The target was a tail assembly chaperone from Alphaproteobacteria, possibly a single domain of it.

Target sequence: MTKEQVTQVATDEFDLTELDAADEDVMVVKRNDGTETGWKWTFAGPGHPKTIEQSNRLARERLRREKEQEQAQVNGKKWKAPDETPNEVLERNVRLVVERLLGWSPIKMNGQDHPFSPENAKALLTDRRKGTLLIQSLEFLGDDAAFTQRSENS

Starting minibinder sequence: SMSPTEGLQAVQNDEEAHDLFFDFRLFELALKFGFSPGGSLSVAKELLEEVEAYIARKGDANPIVRMIRAVLIFVIEELERQ

Here is the predicted structure of the unmutated complex.
Amino acid sequence: MTKEQVTQVATDEFDLTELDAADEDVMVVKRNDGTETGWKWTFAGPGHPKTIEQSNRLARERLRREKEQEQAQVNGKKWKAPDETPNEVLERNVRLVVERLLGWSPIKMNGQDHPFSPENAKALLTDRRKGTLLIQSLEFLGDDAAFTQRSENS
Amino acid sequence: SMSPTEGLQAVQNDEEAHDLFFDFRLFELALKFGFSPGGSLSVAKELLEEVEAYIARKGDANPIVRMIRAVLIFVIEELERQ
């Protein structure tokens, strides 16, 4: 008899575990042909402090650029985006991935353990010969960025 | 159309074409996911210059290089129209 079931049903409509939404996301690394390896990368999820810090920095950069555009209009000038090279695009995208990369599962390179570190991650992600690593990471994080983040406003 | 990883595999034996495709793919992803806050036109123009320099040296027989060139021309025209 069944007070606990009734109480459980009534209290489970608002479950605080919704506020505990995963702050980590796991990407399974894929080969060039799209097949999965056994290598897993753990990224900061939408609610993670590193993701929030990155989002805030990008928002500030966007607002700064918008202010530059407005100032150019007030001064009667055409605003021009800063010049950027393909190598600068590479460096910026590597930063975006490394900032949210928390770790990876055990892996070997040249027969030796290759432990996670931000420095090792940057080296791999900058290596154009391993270009699929950066590309799939950006795709993974890009899909995650479309994810709606719940707000604690009240 | 070809997946990003299939494109890299298809050009892996031509270092210059591989690097062109890689840089192009990063540019394309940045546009798609909003990772490029500005400067998209300058990047597209520099990539097109690199593609045309490649073609001047090696010809345009590589279908990946032709595809990259066609997409960059389209993107540049769209960005300049806006």

No experiment stands behind the structures or binding outcomes described here; all are computed predictions.

## Mutant 1: D19M+D23E+L29I+L47F

In the binder's second helix, D19 grazed target R128, D23 formed a salt bridge with R128 and touched P86, and L29 lay against I135, L138 and E139. Binder L47, in the third helix, also touched target P86. These substitutions made for a worse predicted binder, and the starting design remained the incumbent. The mutant had no reliably modelled pose, so its contacts could not explain the loss.

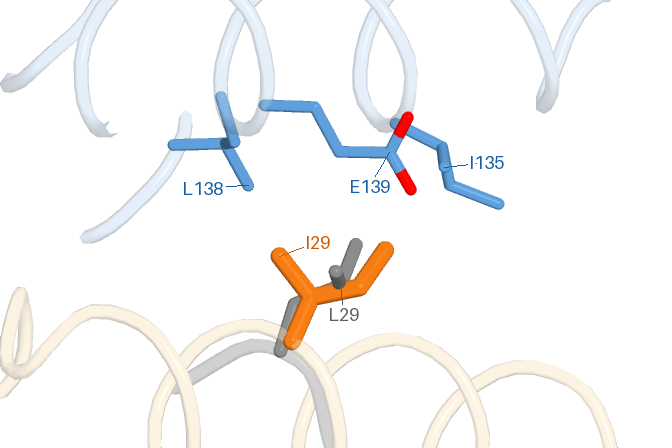
L29I beside target I135, L138 and E139, with the old side chain gray, the new one orange and target residues blue. In every panel, a dashed line is a polar contact in that particular model; some don't hold up in repeat predictions, and the text doesn't count them.

## Mutant 2: D19W+L26F+F33D+L47E

Besides binder D19 and L47, this set replaced second-helix L26, which rested on target L90 and L134, and F33, which covered G142. The substitutions were predicted to render the binder less potent than the incumbent. Again, the pose was uncertain. Crowding by larger rings or the introduction of charge at nonpolar contacts could have been responsible, but no substitution was isolated.

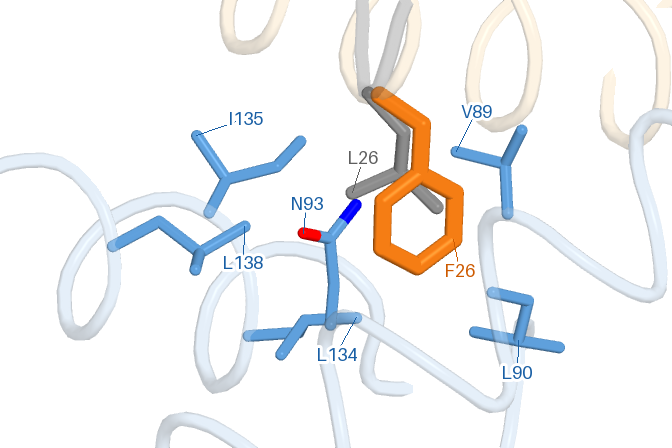
L26F, overlaid on the earlier design's pose, near target L90, L134 and L138.

## Mutant 3: A30N

Binder A30, in the second helix, had no persistent contact with the target. A30N greatly helped predicted binding, and this mutant became the incumbent. The asparagine hydrogen-bonded to target R92 and N93, while binder K32 gained a salt bridge to target E139. An amide can both donate and accept hydrogen bonds, which probably let it satisfy polar partners that alanine's methyl group could not.

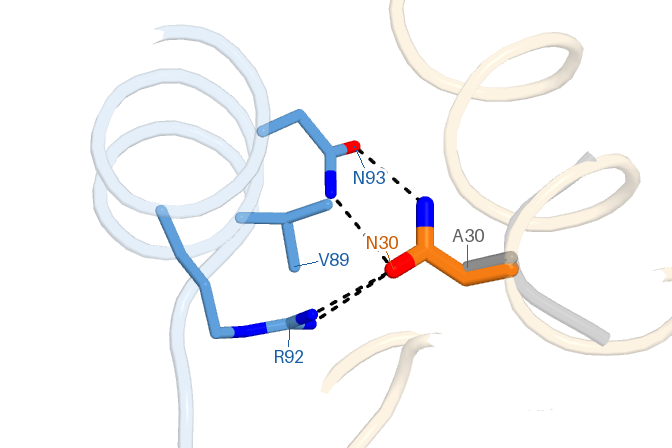
A30N with target V89, R92 and N93.

## Mutant 4: N30H

Binder N30 linked target R92 and N93. Predicted affinity for the N30H mutant fell sharply, so asparagine stayed. Histidine still bonded to R92 and touched V89, but it lost N93. The binder's K32 salt bridge and the hydrogen bond from its F35 backbone to target R92 also disappeared. Polarity alone was apparently insufficient: the larger, rigid ring probably could not reproduce the amide's geometry.

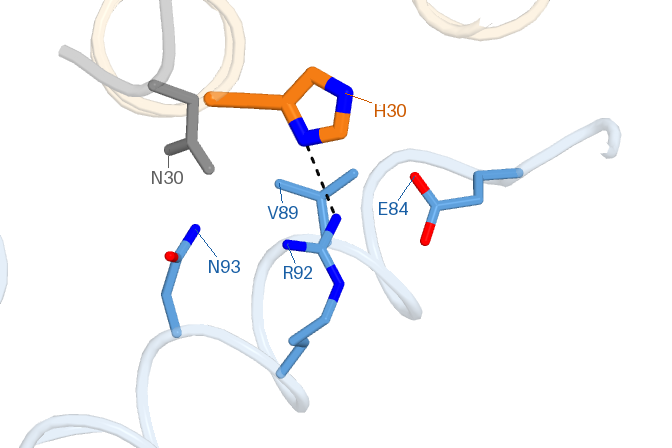
N30H among target E84, V89, R92 and N93.

## Mutant 5: L29Q

In the incumbent, binder L29 sat against target I135 and L138. L29Q made for a much worse binder in the prediction. Glutamine kept only I135, and although binder L26 gained target N93, the binder's first helix lost contacts with E139, T132 and G131. A polar amide was probably a poor replacement for leucine on this hydrophobic patch.

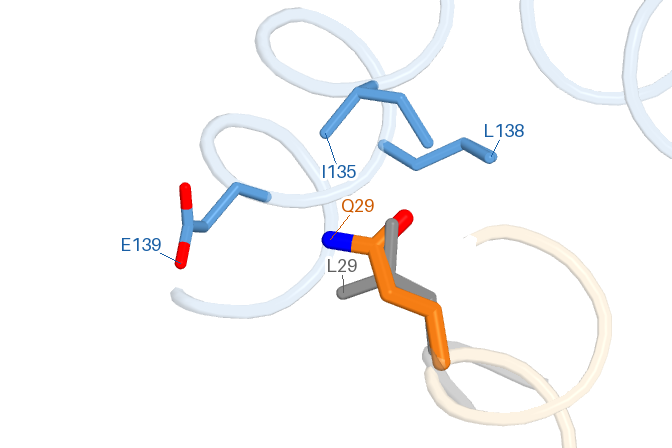
L29Q with target I135, L138 and E139.

## Mutant 6: E6Y

Binder E6, in the first helix, only brushed target N32. E6Y was predicted to leave the binder about as potent as the incumbent and was not kept. Tyrosine was just as peripheral, so its ring probably had little surface to bury. The salt bridge from binder K32 to target E139 vanished without evident cost, suggesting that it was dispensable.

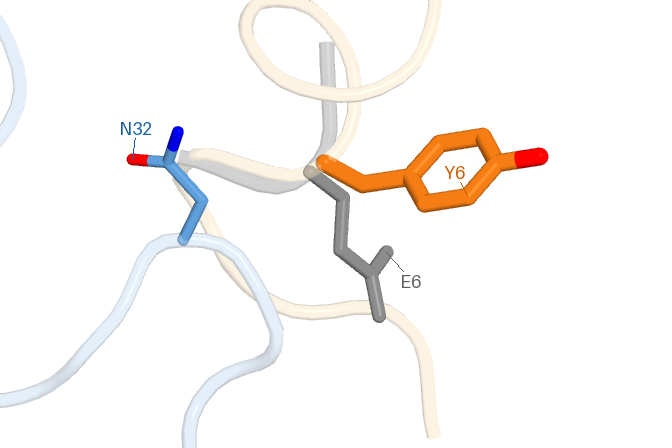
E6Y beside target N32.

## Mutant 7: L29F

This substitution put an aromatic ring in place of the binder leucine touching target I135 and L138. L29F badly hurt computed binding. Phenylalanine made no lasting target contact. Binder F22 gained target L134, but the binder's T5 lost T132, and its K32 and F33 lost E139. Taken with L29Q, the result suggested that this site required leucine's size and shape as well as its hydrophobicity.

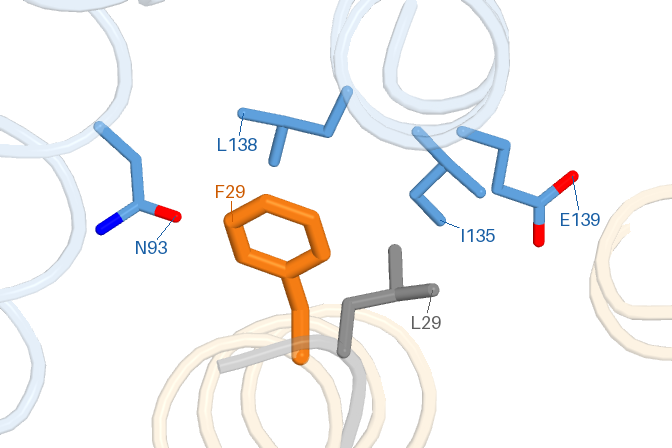
L29F near target N93, I135, L138 and E139.

## Mutant 8: F35E

Binder F35, in the loop after the second helix, set its ring against target L96 and L138 and hydrogen-bonded through its backbone to R92. Predicted affinity for F35E dropped steeply. Glutamate merely skimmed target L58, R62 and R92, and binder K32 and F33 lost target E139, though D19 gained R128. The nearby arginines apparently could not compensate for removing a hydrophobic anchor from the target's leucines.

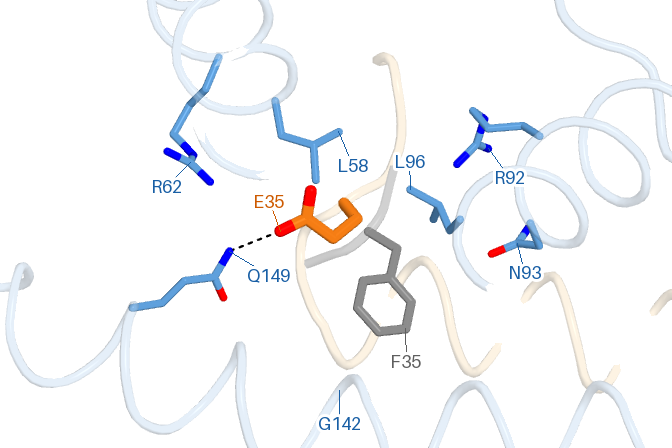
F35E with target L58, R62, R92 and L96.

## Mutant 9: G39M

Binder G39, in the same loop, lay at the fringe of target A81, P82 and E84. G39M made for a worse predicted binder. Methionine settled against target E84, but binder D23 lost P86, and K32 and F33 lost E139. Adding a side chain may have shifted the binder or restricted a loop that relied on glycine's flexibility.

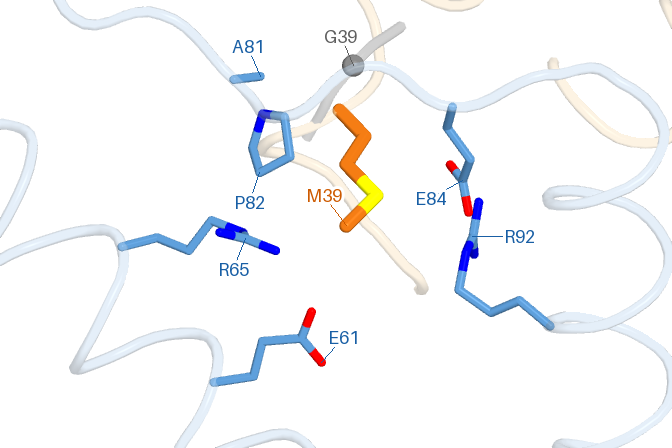
G39M near target A81, P82 and E84.

## Mutant 10: L8Y+E15L+S36I+G39V

Binder L8, in the first helix, contacted target G131, T132 and I135, whereas E15, in the second, had no stable partner. In the binder's loop, S36 grazed target E84 and R92, and G39 grazed A81, P82 and E84. Together, the substitutions were predicted to render the binder far less potent. No dependable pose emerged. The outcome was consistent with a preference for glycine at position 39, but any of the substitutions could have contributed.

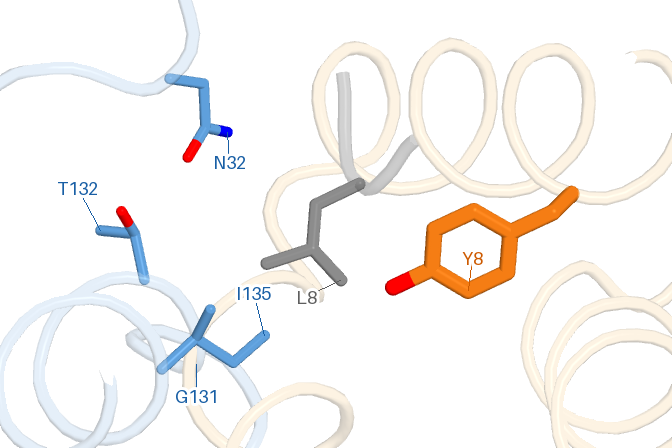
L8Y, superimposed on the earlier design's pose, with target N32, G131, T132 and I135.

## Mutant 11: E15N

Here binder E15, which lacked a regular target contact, was replaced alone. E15N neither helped nor hurt predicted binding appreciably, and the incumbent stood. Asparagine just reached target R129, while binder T5 gained a hydrogen bond to the target's R31 backbone and binder P37 touched E84. Position 15 was probably too peripheral for this exchange to matter.

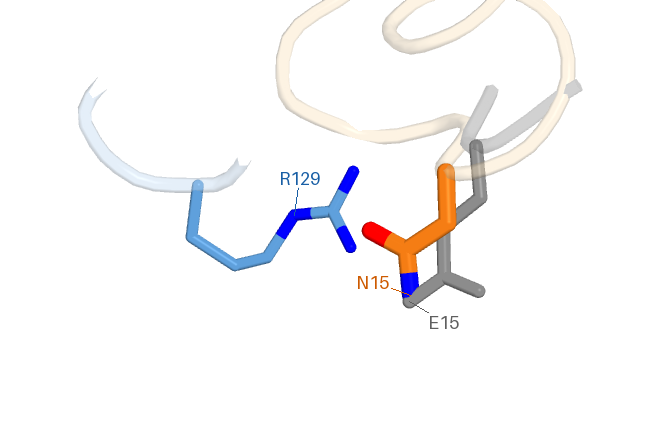
E15N beside target R129.

## Mutant 12: D19A+F22M+L26A+E46K

Along the binder's second helix, D19 brushed target R128, F22 covered L90, R128, G131 and I135, and L26 met L90 and L134. Third-helix E46 rested on target T85 and P86. Predicted affinity for this mutant went down. Binder A19 had no steady partner, M22 kept only G131, and A26 and K46 made only glancing contacts. The first helix also lost contacts. Reduced hydrophobic burial was a plausible cause, though the effects could not be separated.

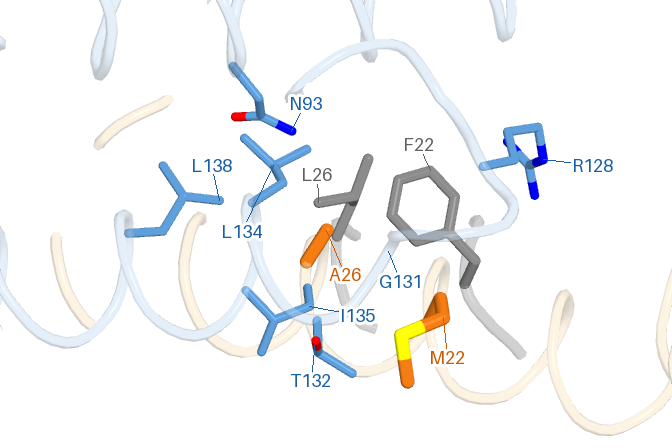
F22M and L26A near target G131, L134, I135 and L138.

## Mutant 13: T5Q+H18Q+R25L+S42E

First-helix T5 hydrogen-bonded to the backbone of target N32 and touched T132 and I135. In the binder's second helix, H18 skimmed target R128 and R129, and R25 lay on I135 and paired with E139. Third-helix S42 touched target D83 and bonded to the E84 backbone.

The combination made for a worse binder as modelled. Binder Q5 retained only a nonbonded contact with N32, Q18 had no regular partner, L25 kept only I135, and E42 barely reached A81. Binder L8 also lost G131 and I135. Repulsion between the new glutamate and the target's acidic D83 and E84 may have contributed, but it was not tested alone.

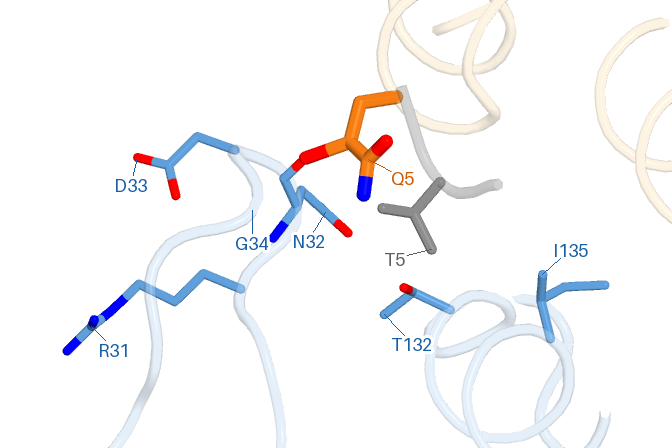
T5Q with target N32, D33, T132 and I135.

## Mutant 14: P37N

Binder P37, in the loop, leaned against target R92. P37N was predicted to render the binder more potent, and it joined A30N in the new incumbent. Asparagine kept the R92 contact, hydrogen-bonded to target E84 and bonded through its backbone to R65. Binder D19 also gained contact with target R128. Proline has no hydrogen-bond donor and constrains the backbone, so a more flexible polar residue probably suited these charged surroundings better.

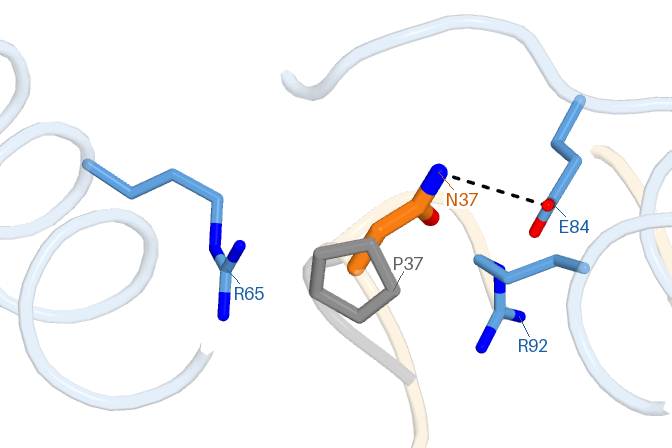
P37N with target R65, E84 and R92.

## Mutant 15: R25H

Binder R25 lay across target I135 and formed a salt bridge with E139. R25H had little effect on computed binding and was not carried forward. Histidine preserved the I135 contact but not the salt bridge, and binder T5 lost its bond to the target's N32 backbone. The charge pair probably contributed little, as is common when water competes for both partners.

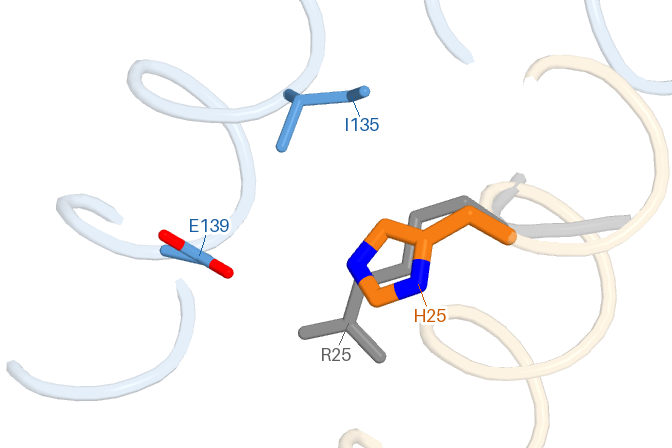
R25H beside target I135 and E139.

## Mutant 16: T5Q+H18N+F22V+F33Y

Binder T5 bonded to the backbone of target N32, and H18 touched R129. Binder F22 spread over target L90, R128, G131, L134 and I135, while F33 met E139 and G142. Predicted affinity rose, and the mutant became the incumbent with all of these substitutions.

Binder Q5 lay along target N32, D33 and G34, and N18 hydrogen-bonded to the R128 backbone. Binder Y33 kept the old ring's contacts and added target D143, while V22 touched only G131. The added contacts at the edges may have outweighed the smaller footprint at position 22. No substitution could be credited individually, and T5Q had also appeared in the unfavorable mutant 13.

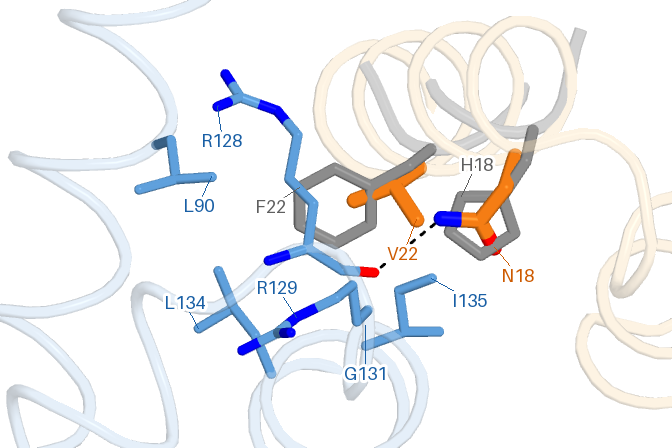
F22V and H18N with target L90, R128, R129 and G131.

## Mutant 17: S42H

Binder S42 touched target D83 and hydrogen-bonded to the E84 backbone. S42H made for an essentially unchanged predicted binder, so serine stayed. Histidine reproduced both interactions, which probably explained the tolerance.

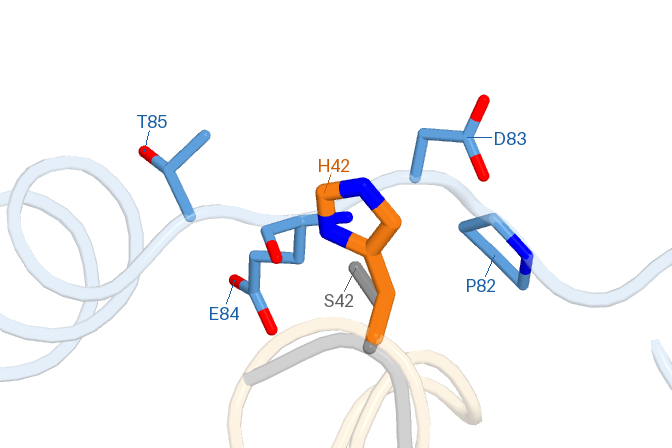
S42H near target P82, D83, E84 and T85.

## What the target favored

The best design was mutant 16, carrying T5Q+H18N+F22V+A30N+F33Y+P37N. It had a confidently modelled interface and was predicted to bind far better than the starting design.

Final sequence: SMSPQEGLQAVQNDEEANDLFVDFRLFELNLKYGFSNGGSLSVAKELLEEVEAYIARKGDANPIVRMIRAVLIFVIEELERQ

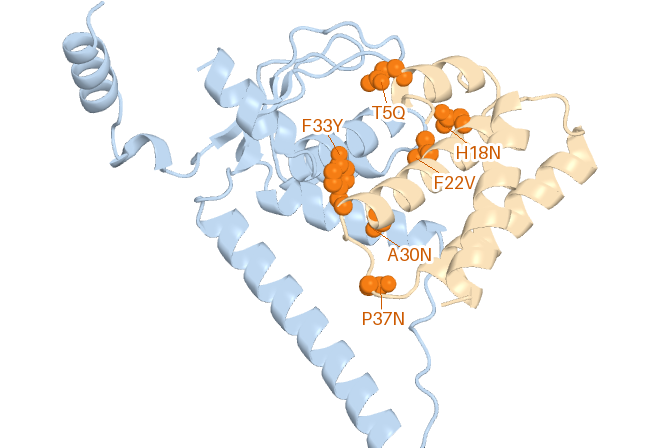
The final complex, with the target pale blue, the binder pale orange and the side chains that differ from the start as orange spheres.

The predictions favored hydrophobic anchors flanked by well-placed amides. Binder L29 and F35 covered the target patch formed by L96, I135 and L138. Asparagine at binder position 30, bonding to target R92 and N93, gave the largest gain, and asparagine at 37 added bonds to R65 and E84. Binder L8, D23, L26, E46 and L47 also remained in the interface, although they were varied only in combinations.

The gain from binder Q5, N18, V22 and Y33 was supported only as a set. Positions 6, 15, 25 and 42 tolerated the single substitutions tried, and the salt bridges to target E139 appeared expendable. The predictions argued against glutamine or phenylalanine at binder position 29, histidine at 30, an acid in place of the ring at 35, and added bulk at G39.